The target is methylated-DNA--protein-cysteine methyltransferase from Actinomycetes.

Target sequence: MDSPIGPLTLLASPRGLTHILFGAGESTDSPIVTQTQRELEEYFAGRRQEFTVPLDWGAATGFRHRVQRHLLSIEYGQTSHYGEIAAALGKPGAARAVGSGCRTNPLPIVVPCHRVLRADGSLGGYAGGLAAKEYLLGVEGLHLAVPHRS

Starting binder sequence: DRRYQEVLRRARRFFRVLLEAGVEEAADEFLREMQRLLRERRSAEEILAVMRRFRDRVGGVVGEELERIINQ

Predicted structure:
Amino acid sequence: MDSPIGPLTLLASPRGLTHILFGAGESTDSPIVTQTQRELEEYFAGRRQEFTVPLDWGAATGFRHRVQRHLLSIEYGQTSHYGEIAAALGKPGAARAVGSGCRTNPLPIVVPCHRVLRADGSLGGYAGGLAAKEYLLGVEGLHLAVPHRS
Amino acid sequence: DRRYQEVLRRARRFFRVLLEAGVEEAADEFLREMQRLLRERRSAEEILAVMRRFRDRVGGVVGEELERIINQ
Repeated sequence: MDSPIGPLTLLASPRGLTHILFGAGESTDSPIVTQTQRELEEYFAGRRQEFTVPLDWGAATGFRHRVQRHLLSIEYGQTSHYGEIAAALGKPGAARAVGSGCRTNPLPIVVPCHRVLRADGSLGGYAGGLAAKEYLLGVEGLHLAVPHRS
Repeated sequence: DRRYQEVLRRARRFFRVLLEAGVEEAADEFLREMQRLLRERRSAEEILAVMRRFRDRVGGVVGEELERIINQ
């Protein structure tokens, strides 16, 4: 699907959405993808804050998966920091590993890894690129107070 | 549906409170139940009913905070 942050490819199983990929590709032909497309269009238009499409994590396990599930606790229009998530998961000092969990998030936007910042308020990184991360934060009414670090 | 989105917003806050309280097993089960309700296209009232069951299970001071979220 086309979007303000470039083309997105949507993959689903019968149980739920499995991937949102940055870039053009062949999306799964399913009602789940149709629902995801509609909800993303509403989100980008500022008309949707909560997604109702079911997610399918598959056999995902481990710390990376715990990071990605924790992202679901971050509300629309709010942010968290890599170090805070690391501490909340019982591994203070693992902010780098939290960053890796965010960058490998299979379900960006719906699982809101774009809401995670560095402690100084700078962007950090994003799998879709920093312009996309900044755009998503802008949809949610957030503006950066300090220059980001690449 | 504005009401449905509001109830999901409360469910997200509910999940955050469970995580912050350190009841990680309950938080994981709650998230799985929310995903099941979404997959089965269950109503906002059914989502609230699940939230009430987890509030009662957790109880105490955390349960009181969860109650406030349910009734927002």

All structures and binding outcomes here are computed predictions, and none comes from an experiment.

The first variant puts serine in place of the binder's Asp1, a loop residue with no lasting target contact. With this substitution, predicted binding stays about flat. Serine also stays clear of the target, which probably explains the indifference. The starting design remains the reference.

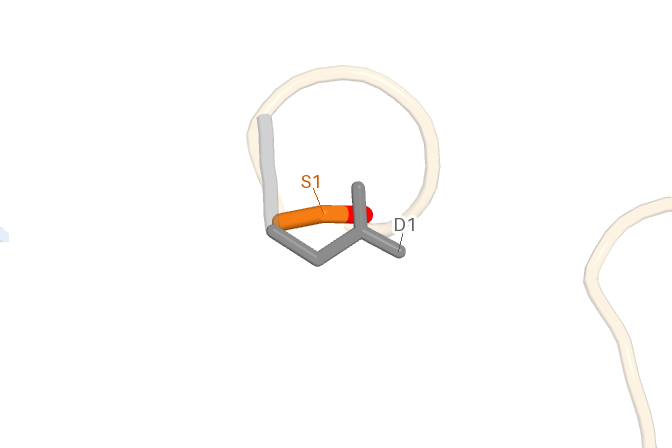
Serine in place of Asp1, with the old side chain gray and the new one orange; target residues, blue in close-ups, are too distant to appear. Each close-up shows one of several predicted models, with close polar atoms joined by dashes; the text goes by what most predictions agree on, which may be fewer bonds.

Next come leucine in place of Phe15, glutamine in place of Arg16 and alanine in place of Leu38. On the binder's first helix, Phe15 lies against the target's Arg69, Leu72 and Ser73, while Arg16 touches Ser73 and forms a salt bridge with Glu75. Leu38, on the second helix, meets the target's Thr52 and Pro54. The computed verdict is strongly detrimental. No reliable binding arrangement emerges. Reduced packing and a lost charge pair could both contribute.

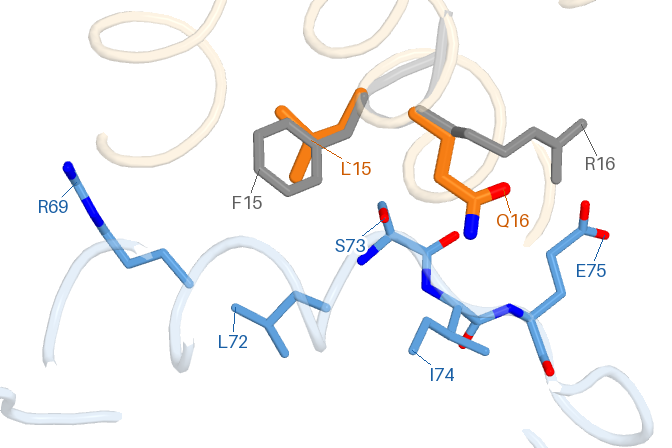
Leucine in place of Phe15 and glutamine in place of Arg16, overlaid on the reference pose near target Arg69, Leu72, Ser73 and Glu75.

Another variant has glutamine in place of Leu8, histidine in place of Phe15 and phenylalanine in place of Leu31. Leu8 rests on the target's Glu50, while Phe15 and Leu31 converge from neighboring helices on its Arg69 and Leu72. The modelled bond with the target is far weaker than in the reference. The binder's placement becomes uncertain. Two more polar side chains and a bulkier one may spoil the hydrophobic fit, though their effects cannot be separated.

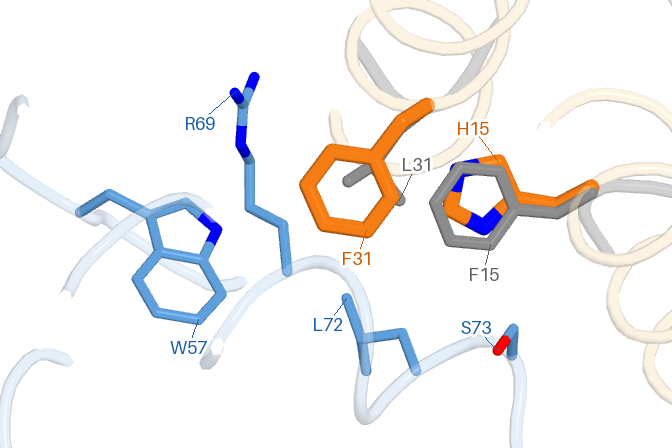
Phenylalanine in place of Leu31 and histidine in place of Phe15, overlaid on the reference pose near target Trp57, Arg69, Leu72 and Ser73.

Threonine in place of Leu19 is combined with tryptophan in place of Asp28 and phenylalanine in place of Leu38. The original residues respectively touch the target's His70, form a salt bridge with its Arg69, and cover its Thr52 and Pro54. This binder is predicted to underperform the reference badly. It has no dependable pose, perhaps because a charge pair disappears while two large rings need room.

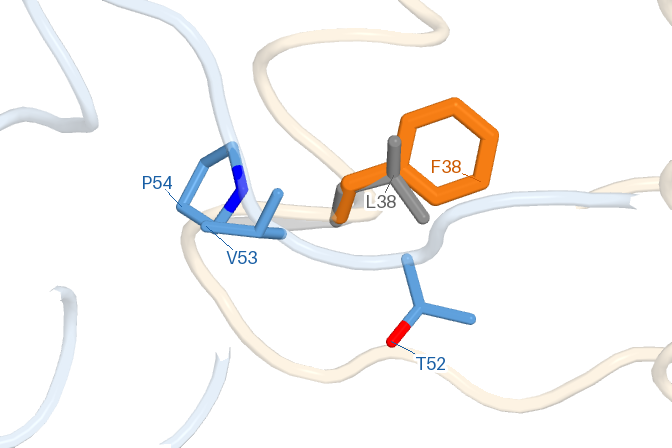
Phenylalanine in place of Leu38, overlaid on the reference pose near target Thr52, Val53 and Pro54.

The next substitutions are histidine in place of both Leu19 and Asp28, and glutamine in place of Glu24. Leu19 contacts the target's His70, while Glu24 and Asp28, on the second helix, pair with its Arg66 and Arg69. By the model's reckoning, this is a much weaker binder than the reference. The complex is poorly defined. Neutralizing both acids opposite the arginines is a plausible cause, though the change at Leu19 may contribute.

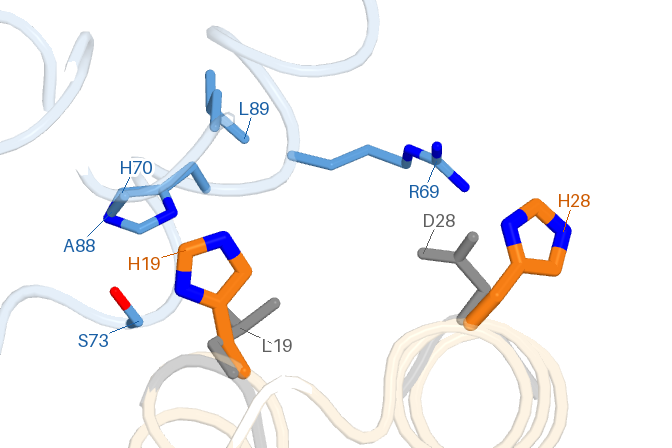
Histidine in place of Leu19 and Asp28, overlaid on the reference pose near target Arg69, His70, Ser73 and Leu89.

Tyrosine in place of Glu24 changes only the binder's salt-bridge partner for target Arg66. As a variant of the reference, it is expected to bind far more weakly. No trustworthy pose remains. The acid appears important in its own right, since tyrosine can hydrogen-bond but offers bulk instead of negative charge.

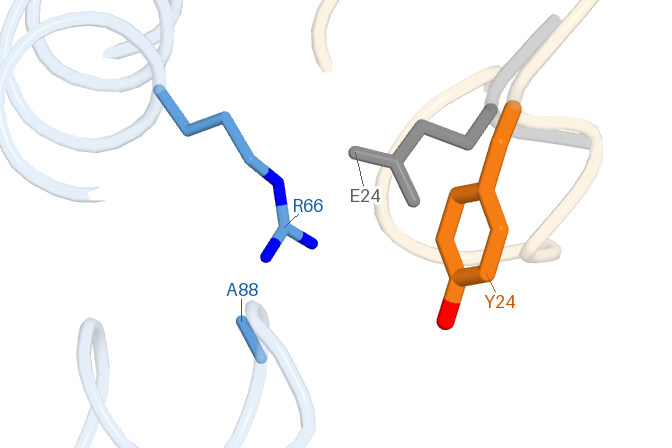
Tyrosine in place of Glu24, overlaid on the reference pose near target Arg66 and Ala88.

Alanine in place of Glu24 comes with methionine in place of Leu31 and tyrosine in place of Gln35, all on the binder's second helix. Glu24 pairs with target Arg66, Leu31 touches target Arg69 and Leu72, and Gln35 lies against target Leu55, hydrogen-bonding to its backbone. If these substitutions are applied, predicted binding goes down sharply. The model cannot place the binder reliably. Losing the acid may be enough, though tyrosine could also disrupt the backbone hydrogen bond.

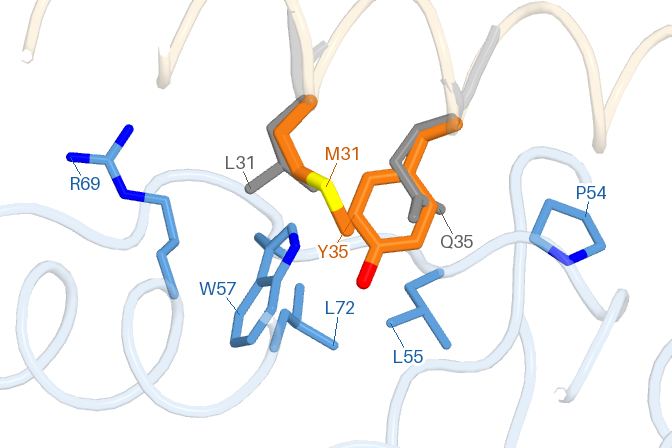
Tyrosine in place of binder Gln35 and methionine in place of Leu31, overlaid on the reference pose near target Leu55, Trp57, Arg69 and Leu72.

The following variant carries lysine in place of Arg9, glutamine in place of Arg12 and phenylalanine in place of Leu31. Arg9 hydrogen-bonds to target Gln49 and touches Glu50. Arg12 forms a salt bridge with target Glu50 and a hydrogen bond to the backbone of target Leu72, a residue Leu31 also touches. The predicted effect is severely detrimental. No clear pose results. Glutamine probably lacks the reach and charge to replace Arg12, but phenylalanine at position 31, shared with an earlier weak variant, is also suspect.

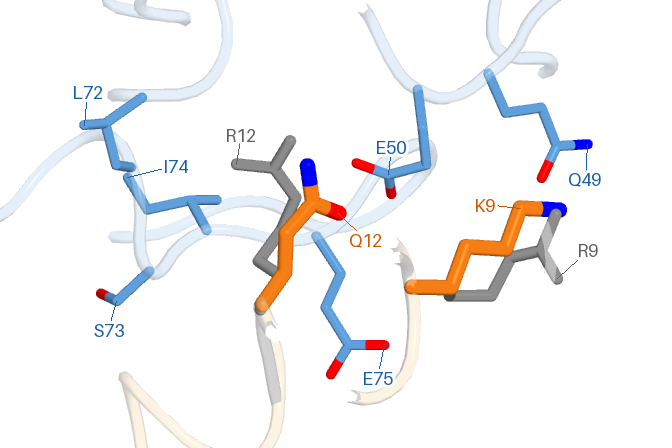
Glutamine in place of Arg12 and lysine in place of Arg9, overlaid on the reference pose near target Gln49, Glu50, Leu72 and Glu75.

Tyrosine in place of Arg3 alters a first-helix position with no persistent target contact. In this variant, the modelled bond with the target is stronger than in the reference. Tyrosine makes no regular contact either, so the interface does not explain the gain. This variant becomes the reference.

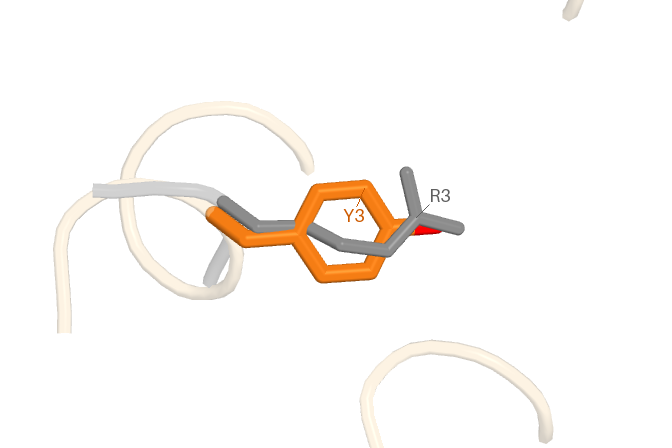
Tyrosine in place of Arg3, with no target residue near enough to draw.

Alanine in place of both Phe14 and Val17, on the first helix, accompanies valine in place of Met34, on the second. None of the original residues consistently touches the target. The binder bearing these substitutions outperforms the reference in the prediction. The smaller side chains also stay off the target, while binder Arg12 gains packing against target Leu72 and Leu38 loses it against target Pro54. The helices may settle differently, but no single substitution can be credited. All three are carried forward.

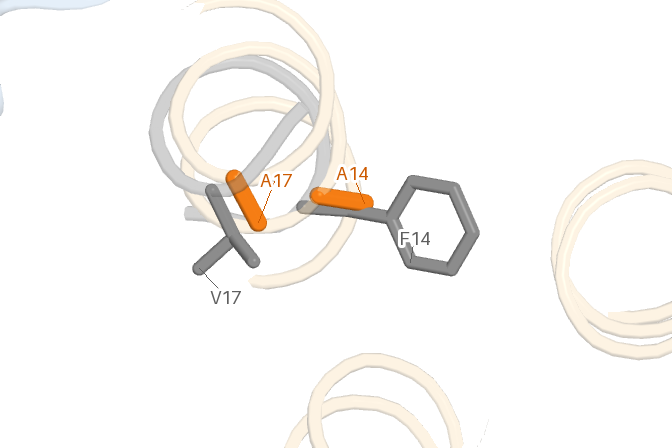
Alanine in place of Phe14 and Val17, with no target residue close enough to show.

Next are phenylalanine in place of Arg12, tyrosine in place of Phe15 and arginine in place of Leu48. Arg12 spans the target's Glu50, Leu72, Ser73 and Glu75, and Phe15 covers its Arg69, Leu72 and Ser73. Leu48, on the third helix, has no regular target partner. The model rates this a weaker binder than the reference. The pose changes: Phe12 meets target His19, Thr104 and Pro106, while Tyr15 touches Thr104 and hydrogen-bonds to the backbone of target Arg103. Losing the polar contacts of Arg12 may release the binder from its original site.

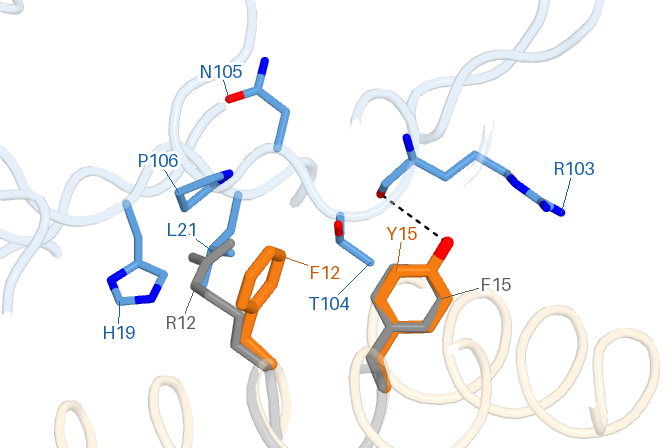
Phenylalanine in place of Arg12 and tyrosine in place of Phe15 near target His19, Arg103, Thr104 and Pro106, with the reference binder overlaid on the new pose.

Serine in place of Asp28 alters just the second-helix acid that pairs with target Arg69. This variant of the reference is predicted to be a far weaker binder. Its position on the target is unresolved. Short, neutral serine presumably cannot hold the arginine, consistent with the earlier variants carrying tryptophan or histidine here.

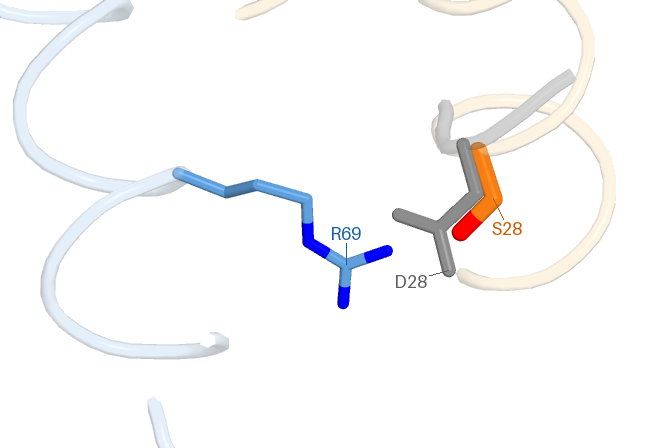
Serine in place of Asp28, overlaid on the reference pose beside target Arg69.

Another variant puts leucine in place of Val23 in a loop, alanine in place of Arg32 on the second helix and threonine in place of Val62 on the fourth. None maintains a target contact in the reference. With these substitutions applied, predicted binding goes up. The new residues make no lasting contact either, but Leu38 regains its packing against target Pro54. Arg32 lay near target Arg69 in the starting design, so reduced repulsion is one possibility, though its contribution is not isolated. All three join the reference.

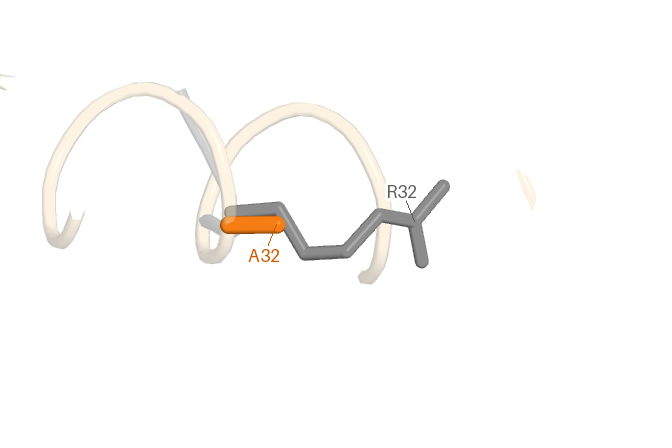
Alanine in place of Arg32, with no target residue within drawing range.

Arginine in place of Tyr4 changes a first-helix residue resting on target Thr52. The computed verdict is heavily detrimental. Arginine still touches Thr52, so the contacts alone do not explain the loss. A flat aromatic ring may cover the threonine better than a flexible, charged chain.

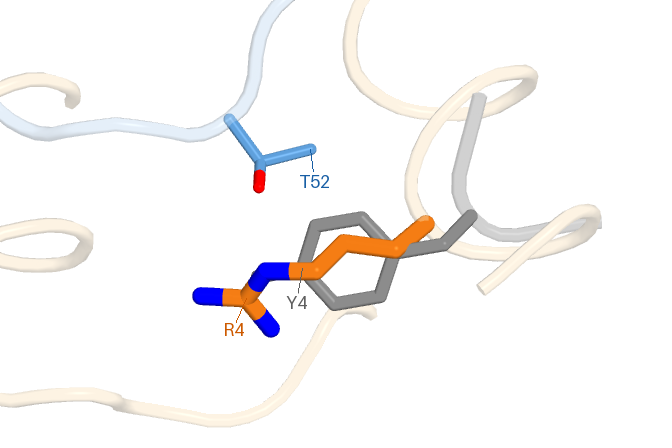
Arginine in place of Tyr4, beside target Thr52.

Methionine in place of Arg16 alters a residue that now touches only target Ser73, its initial salt bridge with Glu75 no longer persisting. The predicted bond with the target is much weaker than in the reference. Methionine keeps the Ser73 contact, leaving the cause unclear. Longer-range attraction between arginine and target Glu75 may matter.

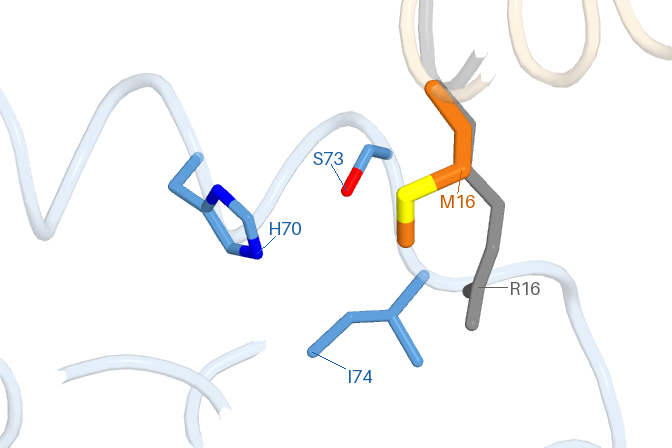
Methionine in place of Arg16, near target His70, Ser73 and Ile74.

Serine in place of Tyr4 is combined with glutamate in place of Arg12 and methionine in place of Asp28. Tyr4 covers target Thr52, while Arg12 and Asp28 form salt bridges with target Glu50 and Arg69. This binder is predicted to fall far short of the reference. No convincing complex emerges. Likely contributors are the lost ring, the broken charge pairs and an acid facing target Glu50 and Glu75.

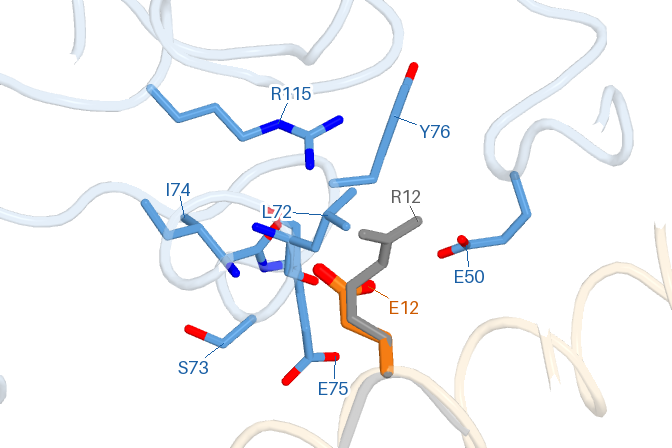
Glutamate in place of Arg12, overlaid on the reference pose near target Glu50, Leu72, Glu75 and Arg115.

The best design carries Tyr3, Ala14, Ala17, Leu23, Ala32, Val34 and Thr62. It is predicted to bind far better than the start, with a confidently modelled interface.

Final binder sequence: DRYYQEVLRRARRAFRALLEAGLEEAADEFLAEVQRLLRERRSAEEILAVMRRFRDRVGGVTGEELERIINQ

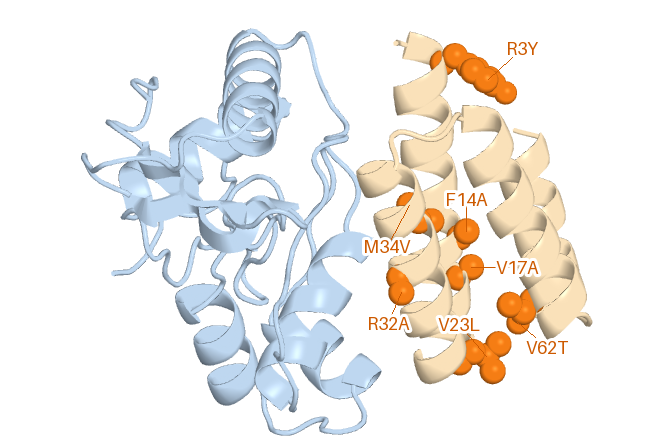
The final complex, with the target pale blue, the binder pale orange and side chains differing from the start as orange spheres.

The predictions favor matching charges along the binder's first two helices: acids at positions 24 and 28 facing target Arg66 and Arg69, and arginines at 12, 13 and 16 toward the region around target Glu50 and Glu75. They also favor tyrosine at binder position 4 against target Thr52. Single substitutions support Tyr4, Arg16, Glu24 and Asp28 most directly, while Arg13 is untested.

Evidence for the binder's Arg12, its hydrophobic Leu8, Phe15, Leu19, Leu31 and Leu38, and its hydrogen-bonding Gln35 comes only from contacts and combined substitutions, but favors keeping them. The predictions discourage neutralizing or reversing the paired charges and changing the size or polarity of the packing residues. Every predicted gain comes from leaving this face intact and altering positions outside it.